# Recognizing a mixed helical surface on an anti-sigma kinase

A surface that sets hydrophobic side chains beside charged ones poses a chemical problem: a binder must cover the former without stripping water from the latter and leaving them unpaired. The target here, an anti-sigma regulatory factor and serine/threonine protein kinase from Bacillota, presented such a site, with leucines and methionines lying among glutamates and basic residues on its helices.

Target sequence: MEAVEKTFVASLEEIPNIVGFVSETAAAMGVHPKRLMHIELAVEEAVANICSYAYEIPPGEVTVKIAQESTMVRIEMSDTGVPFDPLAMETPDIKSELEKRQVGGLGIFLIRRMLDEVHYSRIGERNILSLAVHYGEK

Starting antibody Fv: VH: EVQLVESGGGLVKPGGSLKLSCAASGFTSNFLLSSWVRQTPEKRLEWVAMILDDGSNKYYPDSVKGRFTISRDNAKNTLYLQMSSLRSEDTAMYYCARLNLETLGFYWGQGTLVTVSA VL: DIQMTQSPASQSASLGESVTITCLASQTIKKFLAWYQQKPGKSPQLLIYAANMLADGVPSRFSGSGSGTKFSFKISSLQAEDFVSYYCQQMYGPRVTFGGGTKLEIK

Co-folded model of the target and the binder:
């Protein structure tokens, strides 16, 4: 099972490079083009959240690890910023703050529905957001 | 294939009420959002209600807030728009639109005409 | 609300030519933008989703590009059936908004 890992500056200017790295790597691992679009949207939103909220003094770094598992490809994005669970933030804020927000609020909500797995953990000093999709179109 | 069929449109006087229905066939759990969108005589498109897949989150623009209510009956695969205190500016073709998860774009019904006139 | 400014409002062109329609968002919507075609008497039909993805069954002469605040929609080699109306739509926020539309007319 092959894994690929790369660390980037957690800045908005790096998002195209991060998305490109993930998309190309996932494609090489056999992910269907339709699922690549889902992955691209998900990674862009996740990295934007890290850039906006994880570091008190930006920029920090984001480490992206992509691995083949038996039935799916897993993408893990980690940072060493303050504890920040984008899944919890999106869920409570959507119910209470949608009428007030000028910037999105559907991004993470949509991502959780598009992907087969989405999980957040805090391990030591690292936030880890794990995304996964099954191989093929589905 | 998903098919959306609106009904319940018609002629109504100002201050009146009307309830629109949208029946879905071929519907799957892939739809995350359901919406009503209207097209004015000037051909402008305006959403007027949205409901998330859990049925508890409902959203309206200020132009209709307090007058329109979106609801859904998942057992019947049906979306509703209850309209009250209707005004002449509510005259439009009303479309049922549902967000397709795979494309992140809306599937649209054929529309039902609402005319508000004295 | 996120304002979508679509231009031009109308455009004349000849068969076989190419046209480009632009939508500007008042704030970033990333790639959460769709393009629709509407024929007279019909409902809008999805052409492009996620800014640049062609919907199933849509001819390859249609394309989209852009991210952030500026988006373009292009029709290459115009066919007779393409002289209808087109709309962009953002769905980055729950308060969905549309461009004002572009009517494409044959010269």
């Amino acid at each position: 099972m092959e894994a690929v890992e790369k660390t980037f500056v957690a800045s908005l200017e790096e998002i195209p490079n991060i998305v490109g790295f993930v998309s190309e790597t996932a494609a090489a691992m056999g992910v269907h083009p339709k699922r690549l679009m889902h992955i691209e949207l998900a990674v862009e939103e996740a990295v934007a959240n890290i850039c906006s909220y994880a570091y008190e003094i930006p920029p920090g770094e984001v480490t992206v690890k992509i691995a083949q598992e038996s039935t799916m490809v897993r993408i893990e994005m980690s940072d060493t910023g303050v504890p920040f669970d984008p899944l919890a933030m999106e869920t409570p804020d959507i119910k209470s703050e949608l009428e007030k927000r000028q910037v999105g609020g559907l991004g993470i909500f949509l991502i959780r529905r598009m992907l087969d797995e989405v999980h957040y953990s805090r391990i030591g000093e690292r936030n880890i957001l794990s995304l996964a999709v099954h191989y093929g179109e589905k | 294939e998903v098919q959306l069929v609106e009904s319940g449109g018609g002629l109504v006087k100002p201050g009146g009420s009307l309830k629109l229905s949208c029946a879905a066939s071929g519907f799957t759990s892939n739809f995350l959002l359901s919406s009503w969108v209207r097209q004015t005589p000037e051909k402008r498109l305006e959403w007027v209600a949205m409901i998330l897949d859990d049925g508890s989150n409902k959203y309206y623009p200020d132009s209709v807030k307090g007058r329109f209510t979106i609801s859904r009956d998942n057992a019947k695969n049906t979306l509703y728009l209850q309209m009250s205190s209707l005004r002449s500016e509510d005259t439009a073709m009303y479309y049922c639109a549902r967000l397709n998860l795979e494309t992140l774009g809306f599937y649209w019904g054929q529309g039902t005409l609402v005319t508000v006139s004295a | 609300d996120i304002q979508m400014t679509q231009s031009p409002a109308s455009q004349s062109a000849s068969l076989g030519e190419s046209v480009t329609i632009t939508c500007l968002a008042s704030q970033t919507i990333k790639k959460f933008l769709a393009w629709y075609q509407q024929k007279p008497g019909k409902s809008p039909q999805l052409l492009i989703y996620a800014a640049n993805m062609l919907a199933d069954g849509v001819p390859s002469r249609f394309s989209g590009s852009g991210s952030g605040t500026k988006f373009s929609f292009k029709i290459s080699s115009l066919q007779a059936e393409d002289f209808v109306s087109y709309y962009c739509q953002q769905m980055y926020g729950p308060r969905v908004t549309f461009g004002g539309g572009t009517k494409l007319e044959i010269k």

All structures and binding outcomes described here were computed, not measured. Antibody residues are marked VH or VL, and unmarked residues belong to the target. Numbering runs sequentially along each chain. Each variant was built on and compared with the best design so far, called the parent.

## The CDR3 loops

VH E102H was predicted to leave binding about the same. The CDR-H3 glutamate had formed a backbone hydrogen bond to H38 while lying near the like charge of E137. Histidine instead hydrogen-bonded to the backbone of K138. Relief of the repulsion may have been offset by the change of partners, and the glutamate was kept.

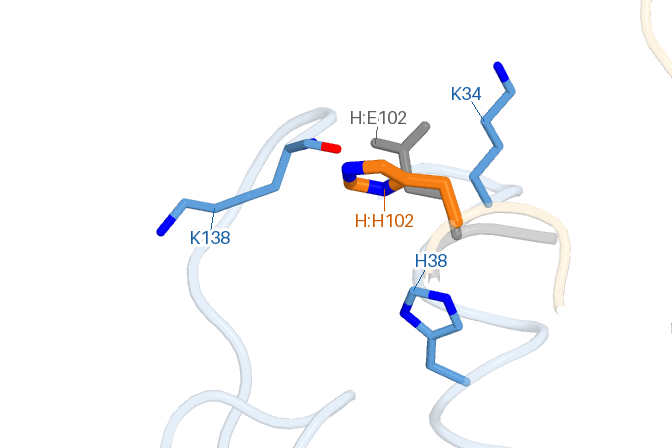
VH E102H is shown with the old side chain in gray, the new one in orange, and target residues K34, H38 and K138 in blue. Throughout, dashed lines are the polar contacts of just the one model drawn; the text follows the consensus of the predictions, so the two can differ.

VL R95F, in CDR-L3, was expected neither to help nor to hurt. Neither side chain engaged the target consistently, and although neighboring VL P94 lost its contact with L106, there was no evident net cost. The parent stood.

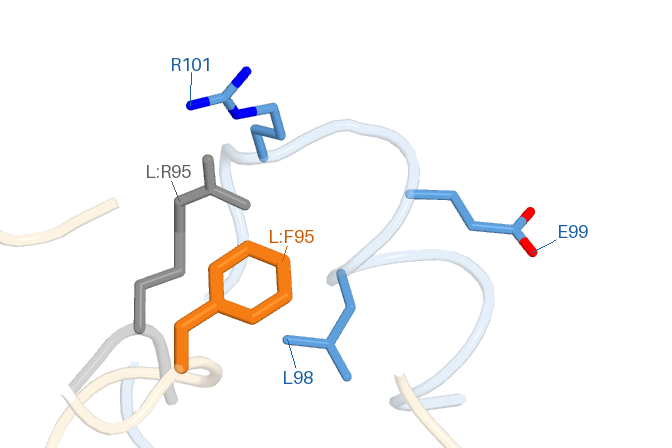
VL R95F is shown with target residues L98, E99 and R101.

## CDR-L1 and the acidic patch

Predicted binding was essentially unchanged by VL K30I, which was not retained. Lysine had rested against E44 and formed a salt bridge with E45, whereas isoleucine kept only the packing on E44. The lysine's ion pair may have earned little more than the cost of desolvating it.

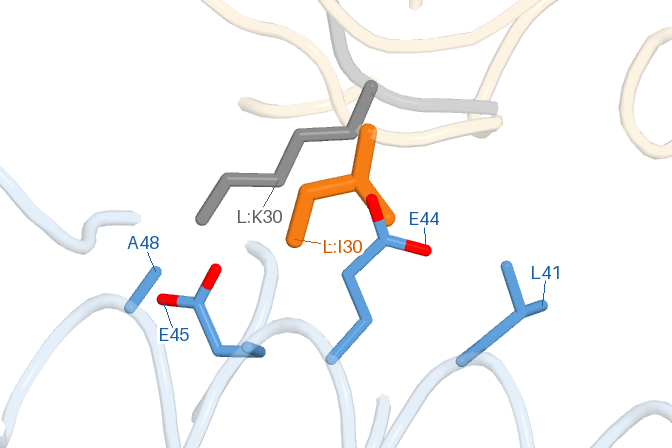
VL K30I is shown with target residues L41, E44, E45 and A48.

VL F32K was predicted to impair binding severely and was discarded. Phenylalanine had lain against L110, but the lysine variant could not be placed reliably on the target, so its contacts remained unknown. Introducing a charge beside a hydrophobic surface was a plausible cause.

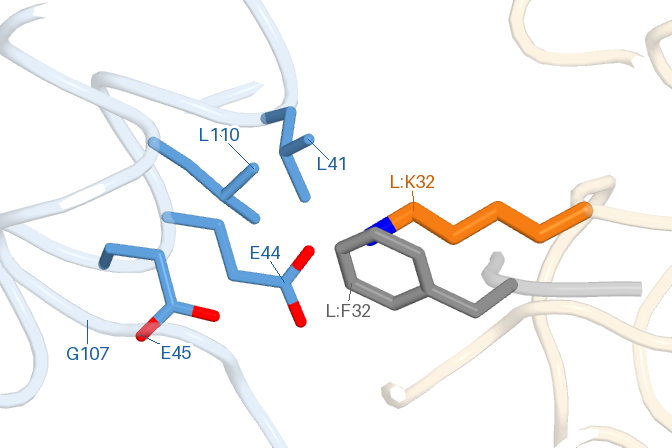
VL F32K is shown with target residues L41, E44, E45, G107 and L110.

VL K30R was expected to help, and this variant became the parent. Arginine preserved the packing on E44 and formed salt bridges with both E44 and E45, while VH L104 gained contact with L110. Since isoleucine had matched lysine, charge alone seemed an insufficient explanation. The reach and broad hydrogen-bonding edge of the guanidinium group probably suited the adjacent carboxylates.

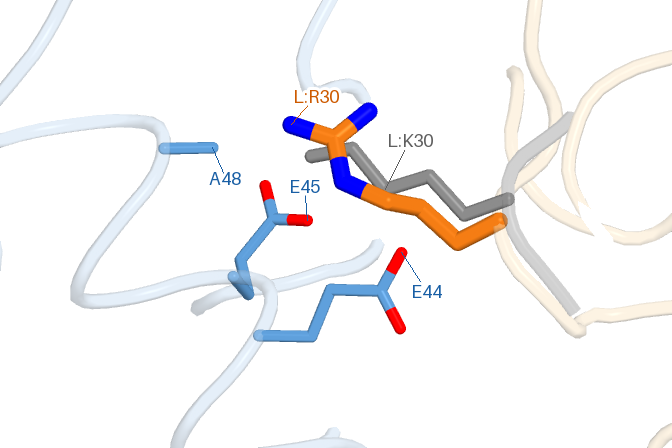
VL K30R is shown with target residues E44, E45 and A48.

At the next position, VL K31Q was expected to hurt, so lysine stayed. It had only grazed E40 and L41, and glutamine made similarly faint contact with E44. The backbone hydrogen bond from VH E102 to H38 also disappeared. Because electrostatic attraction acts at a distance, the lysine may have complemented the acidic patch without a direct salt bridge.

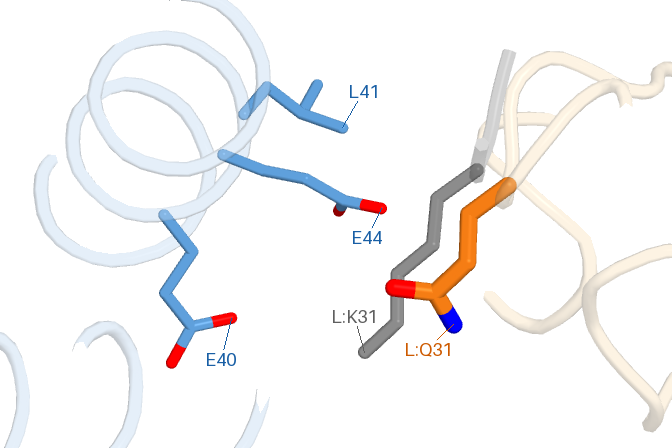
VL K31Q is shown with target residues E40, L41 and E44.

## The stretch from G104 to L110

VL Y92M was predicted to impair binding and was set aside. The CDR-L3 tyrosine had hydrogen-bonded to E45, packed against E45 and G104, and joined L106 in a main-chain hydrogen bond. Methionine merely brushed G104 and G105, and VH L104 exchanged L110 for M37. Tyrosine's rigid ring and hydroxyl apparently anchored the loop in a way that a flexible thioether could not.

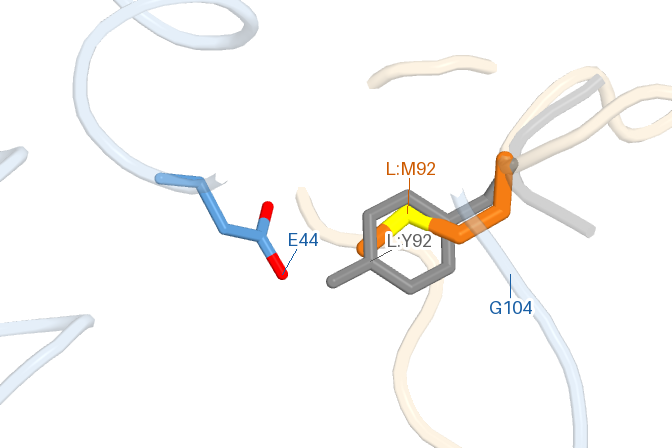
VL Y92M is shown with target residues E44 and G104, with the old binder superimposed on the new pose.

In CDR-H3, VH L99M made no appreciable difference to predicted binding. Both residues lay at the edge of contact with L110, so the longer side chain appeared to add nothing, and VH L104 lost its packing on that same leucine. The parent was kept.

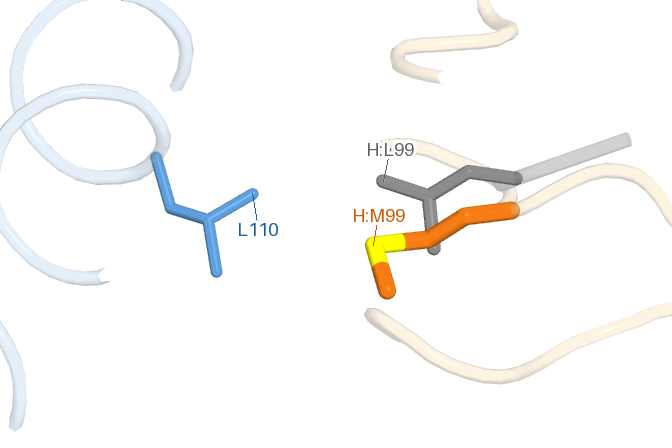
VH L99M is shown with target residue L110.

## The surface around M37

The framework mutation VL Y49F was expected to be neutral and was not carried forward. Either ring rested on M37, suggesting that the hydroxyl was dispensable. Elsewhere, VL M53 settled against M37 and VL M91 against L110, while VH L104 lost contact with L110.

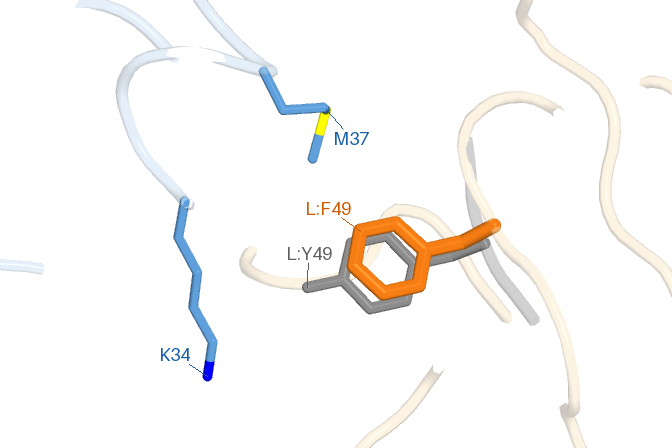
VL Y49F is shown with target residues K34 and M37.

VL M53R, in CDR-L2, was predicted to improve binding and joined VL K30R in the parent. Methionine had scarcely reached M37, whereas arginine packed against it and formed a salt bridge with E40. Its aliphatic stem and charged tip seemed well matched to this boundary between nonpolar and acidic surface. Farther away, VH L101 gained a backbone hydrogen bond to H38, and VL Y92 gained packing and main-chain hydrogen bonding with G107, although VH L104 parted from L110.

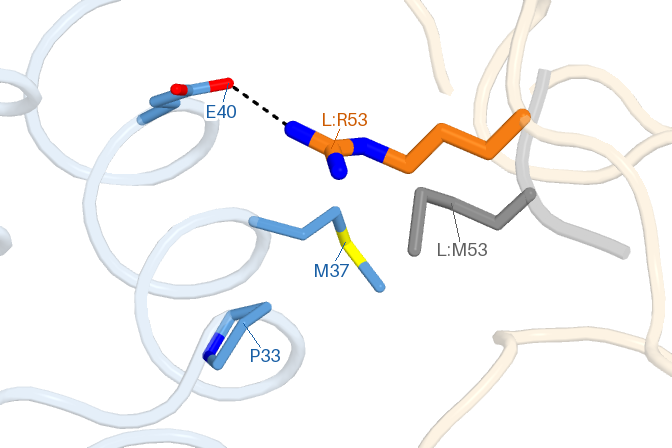
VL M53R is shown with target residues P33, M37 and E40.

## The hydrophobic face from L106 to M114

VL M91L was expected to help and was adopted. Both CDR-L3 side chains contacted L110, so the local contacts did not explain the gain. VH M50 acquired contact with L106 as VL F32 lost contact with L110, hinting that the branched, less flexible leucine altered how the Fv was seated.

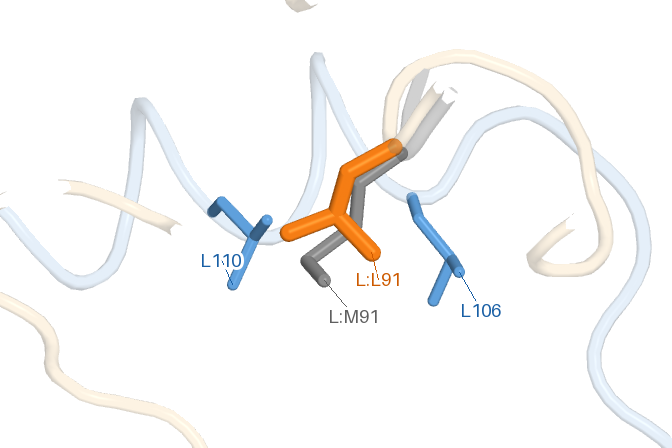
VL M91L is shown with target residues L106 and L110.

Together, VH L32V and VH L104V were predicted to improve binding, and both entered the parent. In CDR-H1, VH L32 had touched F109, L110 and R113, of which valine retained only R113. In CDR-H3, VH V104 kept M114 and traded L110 for M37. VH L101 also gained packing on R113, while VL L91 lost L110. Smaller side chains may have let the surfaces fit more comfortably, but neither mutation could be credited separately.

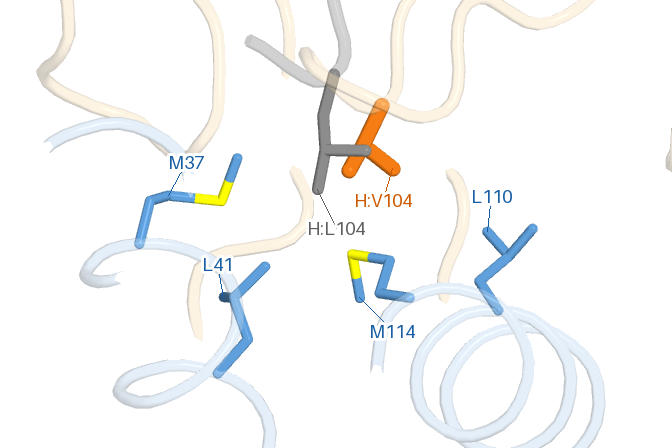
VH L104V is shown with target residues M37, L41, L110 and M114.

With VH L52V, in CDR-H2, expected binding stayed about level, and leucine was retained. Both side chains packed on F109, which VH L33 also reached in the variant. This contact appeared to tolerate a modest change in aliphatic size.

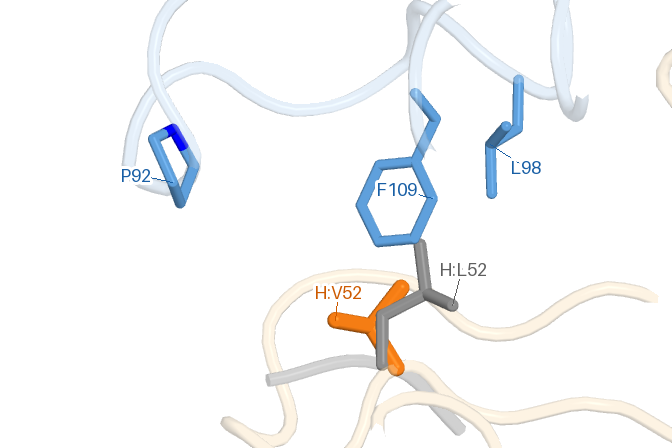
VH L52V is shown with target residues P92, L98 and F109.

## CDR-L1 along the helix from L41 to N49

VL K31Y was expected to hurt greatly and was rejected. Lysine had only skimmed L41 and E44, whereas tyrosine packed against E44, and both VH Y59 and VL P94 reached I94. However, VH E102 lost its salt bridge with K34, VH V104 left M114, and VL F32 left I111. As with glutamine, removing the positive charge probably mattered, and the bulky ring may also have shifted the Fv.

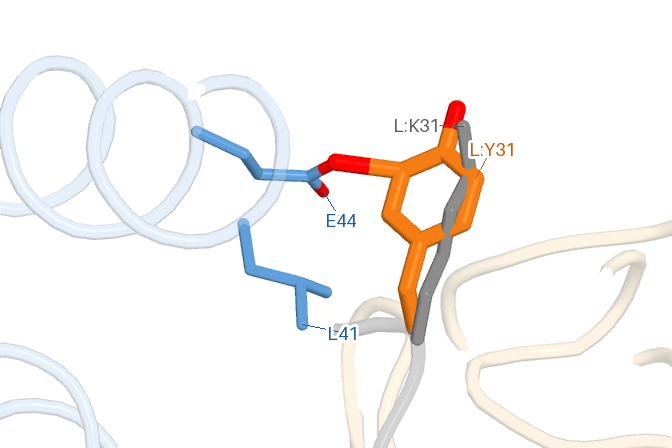
VL K31Y is shown with target residues L41 and E44.

VL F32N was predicted to impair binding sharply, leaving the parent in place. Phenylalanine by then nestled against L41, G107 and I111, while asparagine made only glancing contact with E45. Packing was also lost between VH V104 and M114, VL R30 and E44, and VL A50 and M37. New contacts, including a salt bridge from VH K65 to E99, did not compensate. Taken with the lysine variant, this suggested a need for a large nonpolar side chain.

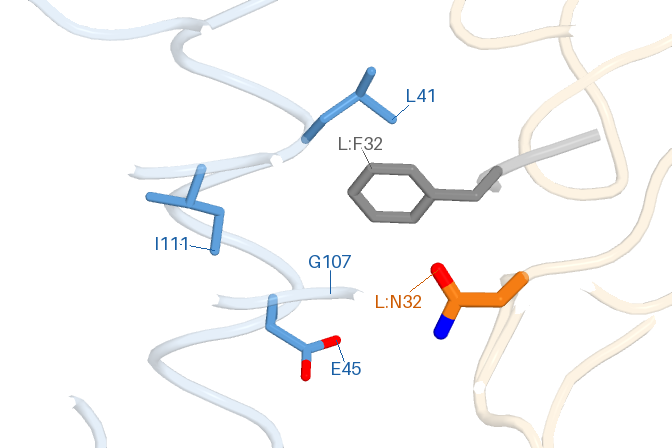
VL F32N is shown with target residues L41, E45, G107 and I111.

The combination of VH G55E and VL R30L was expected to hurt badly and was dropped. In CDR-H2, neither glycine nor glutamate held a stable target contact. In CDR-L1, leucine packed on E44 and E45 but lacked arginine's salt bridge with E45 and hydrogen bond to N49. VL A50 gained contact with L41, and VH V104 lost M114. Losing arginine's polar bonds was a likely contributor, consistent with its earlier advantage, but an effect of replacing the glycine could not be excluded.

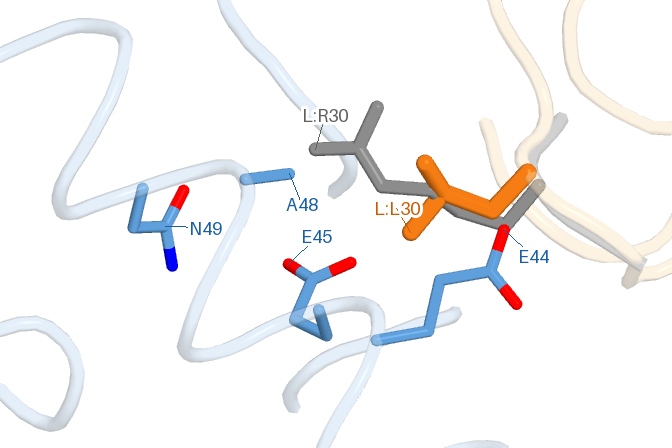
VL R30L is shown with target residues E44, E45, A48 and N49.

## The assembled interface

The best design carried VH L32V and VH L104V together with VL K30R, VL M53R and VL M91L. It was predicted to bind far better than the starting Fv, and its interface was modelled with confidence.

Final Fv: VH: EVQLVESGGGLVKPGGSLKLSCAASGFTSNFVLSSWVRQTPEKRLEWVAMILDDGSNKYYPDSVKGRFTISRDNAKNTLYLQMSSLRSEDTAMYYCARLNLETVGFYWGQGTLVTVSA VL: DIQMTQSPASQSASLGESVTITCLASQTIRKFLAWYQQKPGKSPQLLIYAANRLADGVPSRFSGSGSGTKFSFKISSLQAEDFVSYYCQQLYGPRVTFGGGTKLEIK

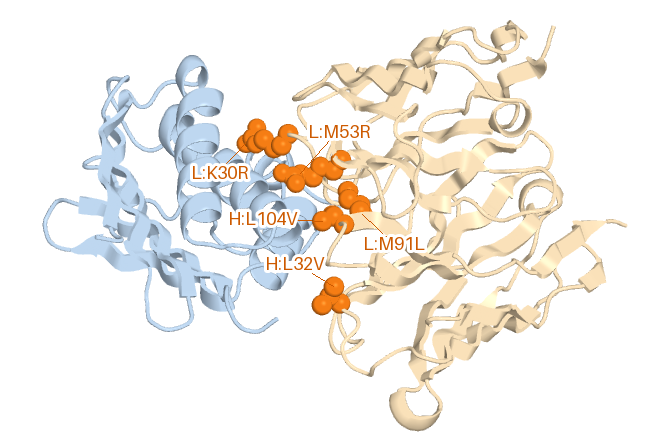
The final complex is shown with the target in pale blue, the binder in pale orange, and side chains that differ from the start as orange spheres.

Opposite the acidic patch, the predictions favored arginine at VL 30 for E44, E45 and N49, arginine at VL 53 for M37 and E40, and lysine at VL 31 despite its sparse contacts. They favored phenylalanine at VL 32 against L41, G107 and I111, and tyrosine at VL 92 to link E45 with the backbone of L106 and G107.

Across the hydrophobic face, they preferred compact aliphatic residues: leucine at VL 91 and, as a pair, valines at VH 32 and VH 104. Either tested ring served at VL 49, as did leucine or valine at VH 52. The target's basic residues were met by carboxylates, with VH D53 at R113 and both VL D56 and VH E102 at K34, although no variant established their necessity. The predictions argued against polar replacements at VL 32, neutral ones at VL 31, methionine at VL 92, and leucine at VL 30 combined with glutamate at VH 55.